Target, tRNA 2-thiouridine synthesizing protein E from Candidatus Kentron sp. FW: MTESMQDIMHPGANSGSDPDFPHAPEGWTRSDAERIAKEEGITLTDEHWGVIHDMQEFYDKHPEPHIHVRELNDALEEKYHINGGIKHLYQLFSGGPTVQGCRIAGLKLPIEGEDHS

Starting antibody Fv: VH: EVQLQESGPSLVKPSQTLSLTCSVTGDSVTSNYWSWIRKFPGNKLEYMGYIDSDGDTYYHPSLKSRISITRDTSKNQYYLQLNSVTTEDTATYYCARYNLQYWGQGTSVTVSS VL: DIVLTQSPATLSVTPGDSVSLSCRASQSVDYALHWYQQKSHESPRLLIKYAFIQVSGIPSRFSGSGSGTDFTLSINSVETEDFGMYFCQQSFLLPYTFGGGTKLEIK

Here is the predicted structure of the unmutated complex.
């Protein structure tokens, strides 16, 4: 392995060092995403990477202490409705676009304590 | 293959603390979310909460004042602690991985004086 | 909390029959609805995840459909090993909740 220790150990290197994932959380790498995806039995395609990018961007642009599952799903549905909407996201992420998607993207699960029905 | 196994006492007295252990093999408690679920007499299932890969927890609101879920990464185990039990806490307790595909065999706990 | 209502409570059938089990949610859960089988003295076994995705290793006679608030588990040509309890569970909002179950029993 020739990946430098700087890429792994450098504070903030991964959060701003990958031009395709400018909103990645600190310490996240594509290798981490692929490892988690492999553990869960999915292979990341270009469409998966697009959703990961969009989820990271959503979290970065919503810095409040709580991200709610409905808000995240609404944003993803708005962007992906022409590809089959929210159902397509569940087909793409068979462990659930929210839970599995967050794990792969290095994000905390949305907070649901204030979302009453 | 992921396997989970519950262990702990089968009888606990009212007002005491119920403590259960889930031993995990085939996966790491730091690489996933890990849940506790219980099944009451009469087939009612209740999701109790989880511990995530960073050690942060979620608890069912009705249990929040008396529940604790913790882990020991060196033993690859996670734990349930339920304080101040009553006979209404009599149930079969299961540990399970977050997607609830992998469950332990369950452990029957009776709360009785 | 999201309430899941399963019907019927008990379904008596002969092996070879095809059956449908219903689960209705008190509010939309999109596709985040899962089906489990539980036989006496066993842990729950996941059959269908996210309404329609069959879990690896589950017989093809099990299938799921629905979205939002109205979901169905279908068993095509029931076999003797299929008798037991069936639960639905939602993972859309915490706390996750389970239905009250449908008992599938031999006629």
């Amino acid at each position: 392995m020739t990946e430098s220790m700087q890429d792994i150990m450098h504070p903030g290197a991964n959060s701003g060092s990958d031009p395709d994932f400018p909103h990645a959380p600190e310490g996240w790498t594509r290798s981490d995403a692929e490892r988690i995806a492999k553990e869960e039995g999915i292979t990341l395609t270009d469409e998966h990477w697009g959703v990961i990018h969009d989820m990271q961007e959503f979290y970065d642009k919503h810095p409040e202490p709580h991200i709610h599952v409905r808000e995240l799903n609404d944003a993803l549905e708005e962007k992906y409705h022409i590809n089959g909407g929210i159902k397509h996201l569940y087909q793409l992420f068979s462990g659930g676009p929210t839970v599995q998607g967050c794990r792969i993207a290095g994000l905390k699960l949305p907070i649901e304590g204030e979302d009453h029905s | 293959e992921v396997q989970l196994q519950e262990s702990g006492p089968s009888l606990v007295k009212p007002s005491q603390t119920l403590s259960l252990t889930c031993s995990v093999t085939g996966d790491s408690v730091t690489s996933n979310y890990w849940s506790w679920i219980r099944k009451f007499p009469g087939n009612k299932l209740e999701y109790m909460g989880y511990i995530d890969s960073d050690g942060d927890t979620y608890y069912h609101p009705s249990l929040k004042s008396r529940i604790s879920i913790t882990r020991d990464t060196s033993k690859n185990q996670y734990y349930l602690q339920l304080n101040s039990v009553t006979t209404e806490d009599t149930a079969t307790y299961y540990c399970a991985r977050y997607n609830l595909q992998y469950w332990g065999q369950g452990t029957s706990v009776t709360v009785s004086s | 909390d999201i309430v899941l209502t399963q019907s019927p409570a008990t379904l008596s059938v002969t092996p070879g029959d095809s059956v449908s089990l219903s689960c209705r949610a008190s509010q939309s859960v999109d596709y985040a609805l899962h089906w489990y089988q539980q036989k006496s003295h066993e842990s729950p076994r996941l059959l269908i995840k996210y309404a329609f995705i069959q879990v690896s290793g589950i017989p093809s006679r099990f299938s799921g459909s629905g979205s939002g608030t109205d979901f169905t588990l279908s068993i095509n040509s029931v076999e003797t090993e299929d008798f037991g309890m069936y639960f639905c569970q939602q993972s859309f909002l915490l706390p996750y909740t389970f239905g009250g179950g449908t008992k599938l029993e031999i006629k």

The site ran from target Val69 and Arg70, across Ile86 to Gly96, to Val99, Arg103 and the loop from Lys108 to Glu112. VL covered the first two patches, while VH leaned on Arg103 and Leu109 and surrounded Lys108 with aspartates. All structures and binding effects here were computed, and none was measured.

Binder residues carry VH or VL, and unprefixed residues belong to the target. Numbering is sequential along each chain. Each step began from the reference, the best design up to that point.

VH N32E + VL Y96R ranked lower than the start. VH Asn32 in CDR-H1 had only grazed Arg103, as VL Tyr96 in CDR-L3 had grazed Val99. The variant could not be placed reliably, so there was no evidence that the glutamate paired with Arg103, and neither new charge could be singled out.

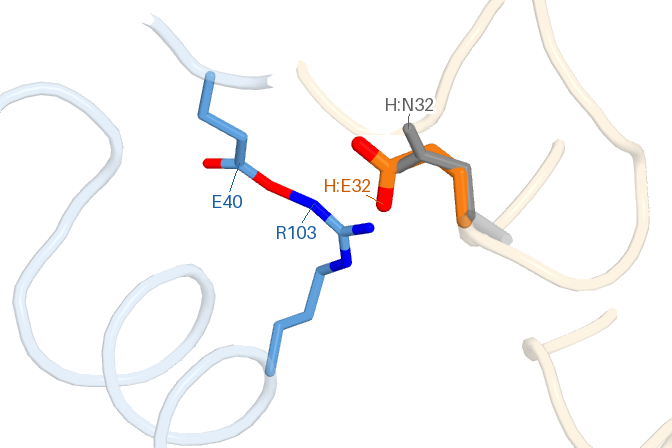
VH N32E overlaid on the earlier pose near Glu40 and Arg103, with the old side chain gray, the new one orange and target residues blue. Throughout, dashed lines are the polar contacts of just the one model drawn; the text follows the consensus of the predictions, so the two can differ.

VH Y98L + VL D30G was expected to hurt. VH Tyr98 in CDR-H3 had hydrogen-bonded to Glu40 and rested against Val99 and Arg103, while VL Asp30 in CDR-L1 lay at the fringe of Asn73, Ile86 and Tyr90. Leucine lacks the hydroxyl and glycine can loosen a loop, but without a dependable structure the cause stayed open.

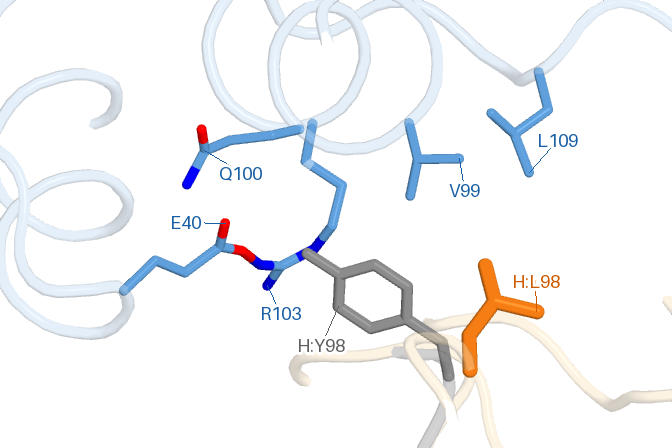
VH Y98L with Glu40, Val99 and Arg103.

VL S28N + F92A was a far poorer predicted binder. VL Phe92 in CDR-L3 had lain against Arg70, which VL Ser28 in CDR-L1 only brushed. An aromatic face suits the flat end of an arginine, so removing the ring was a plausible cause, although the swaps were not separated and no clear binding mode emerged.

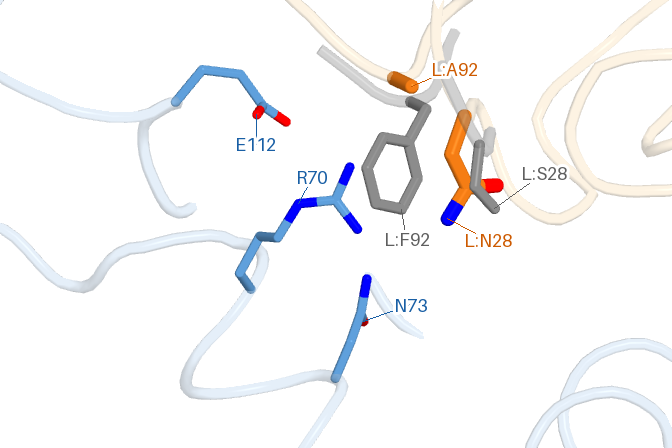
VL S28N + F92A with Arg70, Asn73 and Glu112.

VL L93Y was predicted to be beneficial and became the reference. The CDR-L3 leucine had touched Val69 and Glu112, and the tyrosine kept Val69. Around it, VL Asp30 gained a salt bridge to Arg70 as VL Gln27 lost its hydrogen bond there, VL Phe92 reached Asn73, and VL Phe52 reached Tyr90. The larger ring may have helped by reseating the neighboring loops.

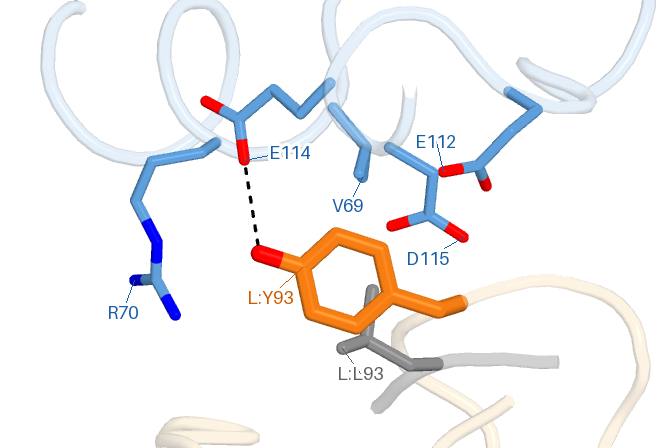
VL L93Y with Val69, Arg70 and Glu112.

VH D56N + VL Y93R was predicted to be strongly damaging. VH Asp56 in CDR-H2 had formed a salt bridge with Lys108, and VL Tyr93 had covered Val69. The variant's placement was uncertain. Either neutralizing a partner of the lysine or putting a charge beside the nonpolar valine could have been costly.

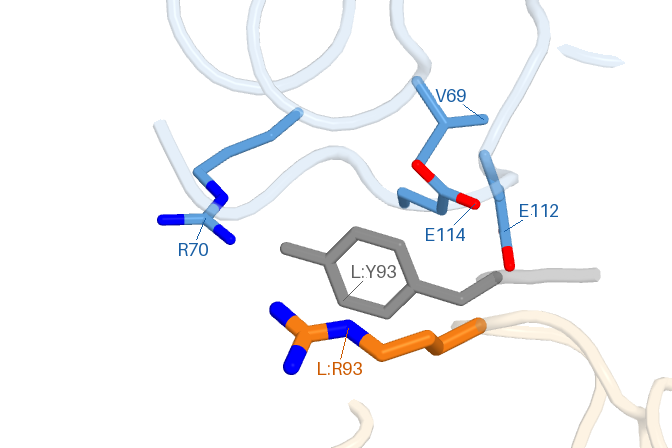
VL Y93R with Val69, Arg70, Glu112 and Glu114.

VH N99K + VL L94F ranked far lower. VH Asn99 in CDR-H3 had made no lasting target contact, and VL Leu94 in CDR-L3 had only skimmed Pro110 and Ile111. These sparse contacts did not explain so large a drop, and the variant gave no trustworthy complex to inspect.

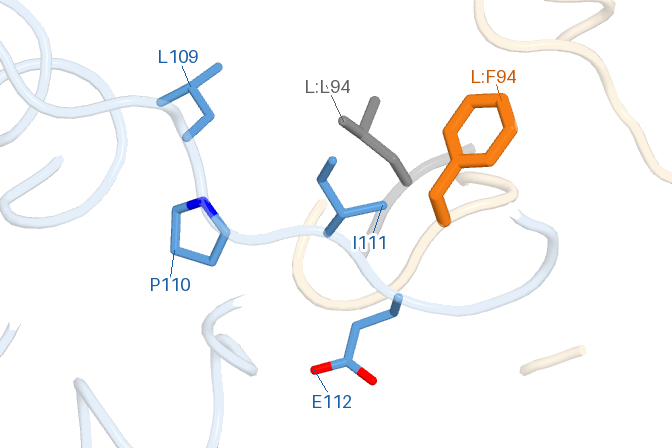
VL L94F beside the target loop from Leu109 to Glu112.

VH S31R + VL Y31L was expected to hurt badly. VH Ser31 in CDR-H1 had bonded to Arg103 through its backbone, and VL Tyr31 in CDR-L1 had spread over Ile86, Lys87 and Tyr90. No settled pose was found. An arginine might have been repelled by Arg103, and a leucine might have covered less of the helix than the ring did.

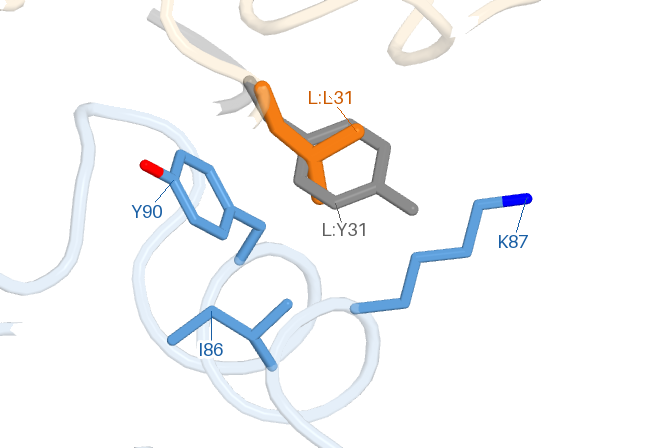
VL Y31L with Ile86, Lys87 and Tyr90.

VH S31N + N99D gave a better predicted binder, and both swaps were carried forward. Where the serine had offered a backbone bond to Arg103, VH Asn31 hydrogen-bonded to Arg35 and Glu39, as suits an amide that both accepts and donates. VH Asn32 also gained a bond to Arg103. VH Asp99, like the asparagine before it, had no steady contact. The visible gains thus lay in CDR-H1, though the added negative charge could also have contributed.

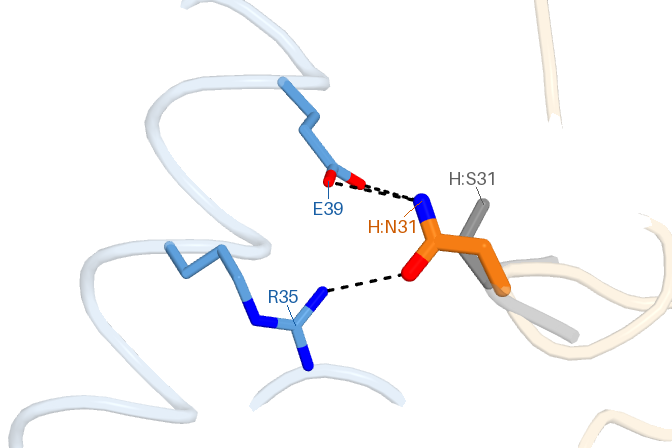
VH S31N with Arg35 and Glu39.

VH Y33E was predicted to be highly deleterious. The CDR-H1 tyrosine had packed against Arg103 and Leu109, and with glutamate the Fv could not be positioned with confidence. This lone swap suggested that the spot needed a broad ring against the leucine, and that a charge complementary to Arg103 was no substitute.

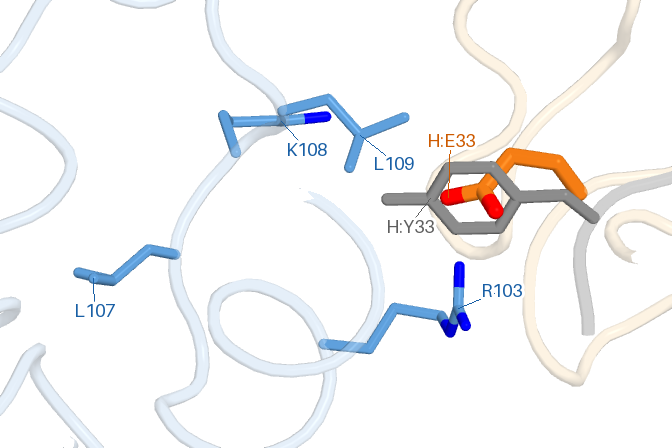
VH Y33E with Arg103, Lys108 and Leu109.

VH N32R + VL F52W ranked lower. VH Arg32 traded the asparagine's hydrogen bond to Arg103 for salt bridges with Glu39 and Glu40, but also pressed against the like charge of Arg103. In CDR-L2, VL Trp52 met the same Lys87, Tyr90 and Gln91 as the phenylalanine. Repulsion may have outweighed the new bridges, or the bulkier ring may have fitted less well.

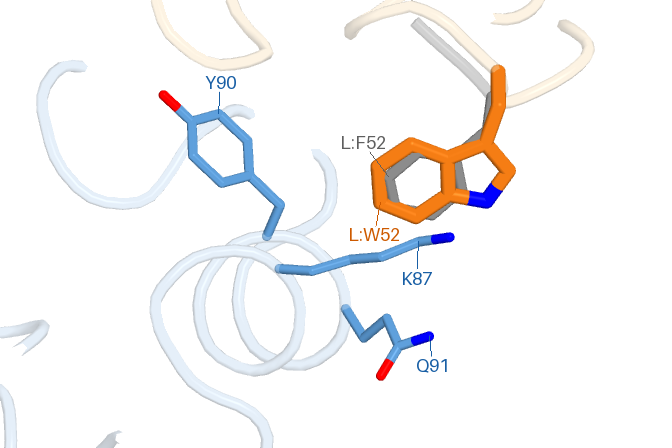
VL F52W with Lys87, Tyr90 and Gln91.

VH S53Y + VL Q54S was predicted to be advantageous and became the reference. VH Ser53 in CDR-H2 had lacked a steady partner, whereas the tyrosine lay against Met5, Met9 and Lys108, whose flexible chains can mold around a ring. VL position 54 in CDR-L2 had no stable contact before or after, so the new packing was the likelier, though unproven, source of the gain.

The surroundings shifted too. VH Tyr33 gained a hydrogen bond to the Leu109 backbone, VH Asn31 gained one to Arg103, and VH Asp54 closed against Lys108. VH Tyr33 and VH Tyr98 lost their packing on Arg103, and VH Tyr50 left Leu109.

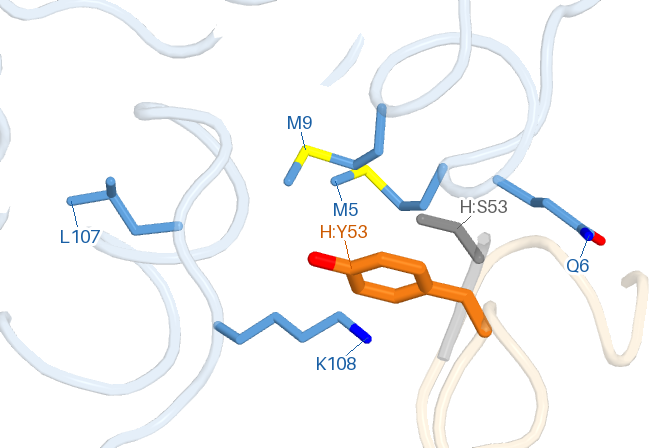
VH S53Y with Met5, Met9 and Lys108.

VL V29L + Y93L was a poorer predicted binder. In this reference VL Tyr93 touched Val69 and hydrogen-bonded to Arg70, but the restored leucine met only Glu112. VL Leu29 in CDR-L1 lost the valine's faint contact with Arg70. Also gone were the VL Asp30 bridge to Arg70 and the packing of VL Phe92 on Val69 and VH Tyr58 on Ile111. This fitted the idea that VL Tyr93 helped seat its neighbors, though the other swap may have shared the cost.

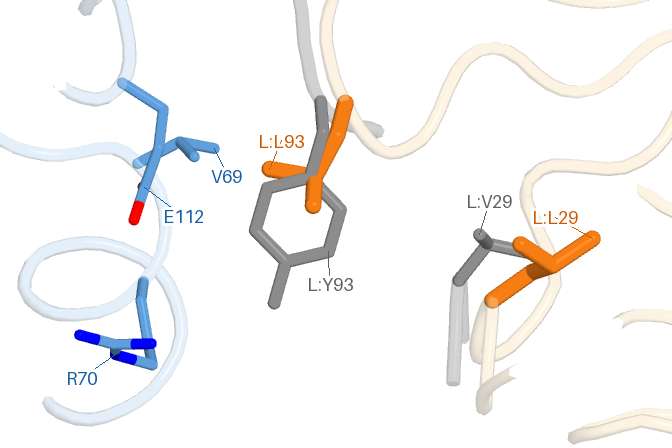
VL V29L + Y93L with Val69, Arg70 and Glu112.

VH Y53S + D54S was expected to hurt. VH Ser53 gave up the ring's contacts with Met5, Met9 and Lys108. VH Asp54 had hydrogen-bonded to His10 and formed a salt bridge with Lys108, which its replacement scarcely reached. Some older contacts returned, including VH Tyr33 on Arg103 and VH Tyr50 on Leu109, but apparently did not make up for the lost surface and charge.

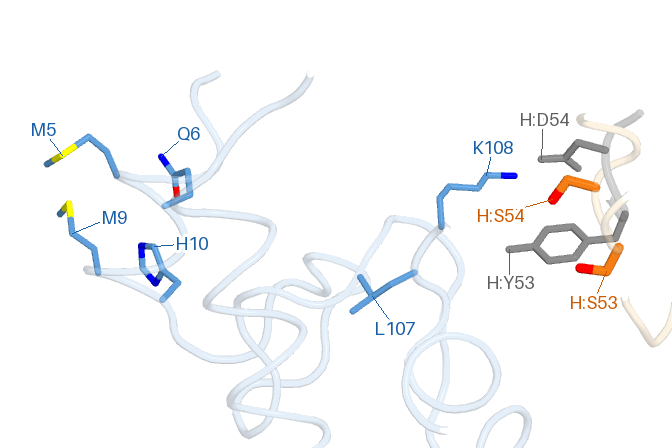
VH Y53S + D54S with Met5, Met9, His10 and Lys108.

VH Y98V + VL Y50H ranked higher and was kept. VH Tyr98 by then packed only on Val99, which the smaller valine just grazed. VL His50 in CDR-L2 retained the tyrosine's contacts with Tyr90, Gly95 and Gly96, but hydrogen-bonded to the backbone of Ser94 instead of Gly95. VL Lys49 settled on Ser94 and VH Asn32 on Arg103, while VH Asn31 lost a bond to Arg103. The shorter ring may have suited this glycine-rich turn, but neither swap was tested alone.

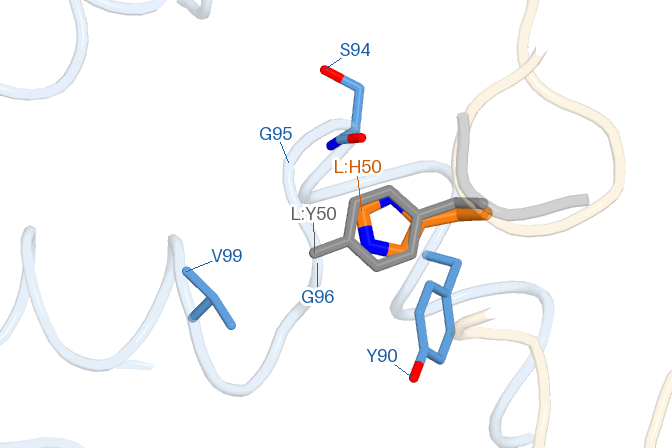
VL Y50H with Tyr90, Ser94, Gly95 and Gly96.

VH Y33A + VL H50Y was predicted to be severely damaging, and its pose was unresolved. Alanine removed the ring that had covered Leu109 and bonded to its backbone. The VL swap replaced the histidine bonded to Ser94 with a tyrosine that earlier references had accommodated. Together with the VH Y33E result, this pointed to the loss of VH Tyr33 as the probable main cause.

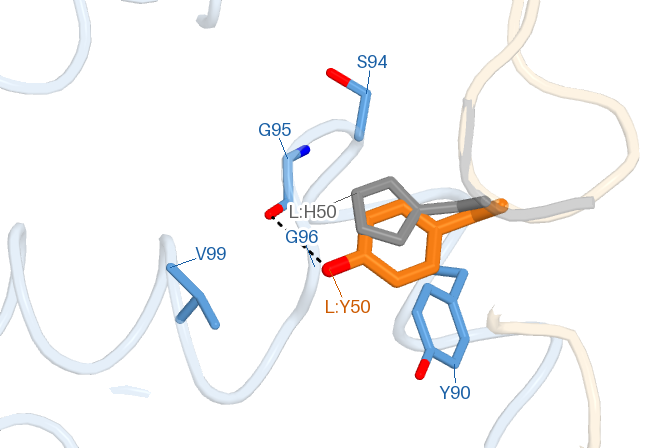
VL H50Y with Tyr90, Ser94, Gly95 and Gly96.

VL D30I + Y93D was predicted to be deleterious. VL Ile30 found packing on Asn73 and Ile86 but forfeited the salt bridge to Arg70, which bonded to VL Gln27 again. VL Asp93 still touched Val69, yet placed a negative charge near Glu112, where the tyrosine had packed. Both the lost attraction and the new repulsion could have counted.

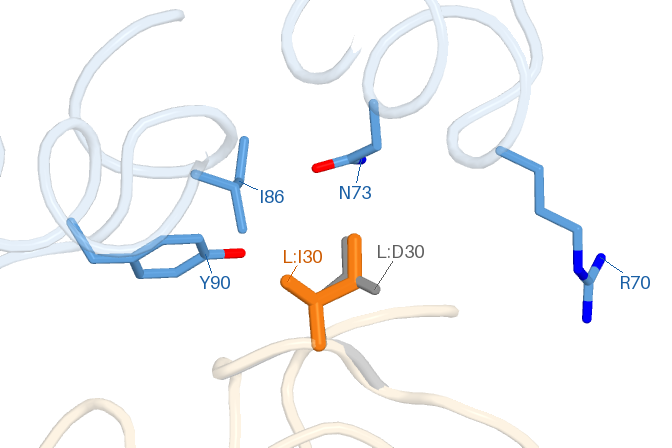
VL D30I with Arg70, Asn73, Ile86 and Tyr90.

The best design carried VH S31N + S53Y + Y98V + N99D and VL Y50H + Q54S + L93Y. It ranked far higher than the start, and its interface was predicted with confidence.

Final sequence: VH: EVQLQESGPSLVKPSQTLSLTCSVTGDSVTNNYWSWIRKFPGNKLEYMGYIDYDGDTYYHPSLKSRISITRDTSKNQYYLQLNSVTTEDTATYYCARVDLQYWGQGTSVTVSS VL: DIVLTQSPATLSVTPGDSVSLSCRASQSVDYALHWYQQKSHESPRLLIKHAFISVSGIPSRFSGSGSGTDFTLSINSVETEDFGMYFCQQSFYLPYTFGGGTKLEIK

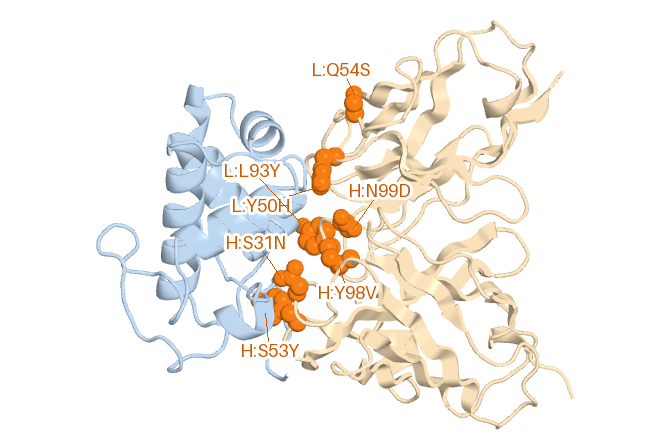
The whole final complex, with the target pale blue, the binder pale orange and the side chains that differ from the start as orange spheres.

On the VH side, the predictions favored aromatic packing next to an acidic cluster: VH Tyr33 on Leu109, VH Tyr53 on Met5 and Met9, and VH Asp52, VH Asp54 and VH Asp56 around Lys108. Neutral amides at VH 31 and 32 suited the mixed charges of Glu39 and Arg103. A large ring at VH 98 was dispensable, at least alongside VL His50.

On the VL side, they favored VL Tyr93 and VL Phe92 over the Val69 patch, with VL Asp30 paired to Arg70. Rings at VL 31, 50 and 52 covered the surface around Tyr90, with the one at 50 also bonding to the adjoining backbone.

The predictions disfavored removing those rings or stripping acidic partners from Lys108 and Arg70. Designs with arginine beside Arg103 or either charge at VL 93 also fared worse. Only the tyrosines at VH 33 and VL 93 were supported by single swaps, and the other preferences were inferred from paired swaps and modelled contacts.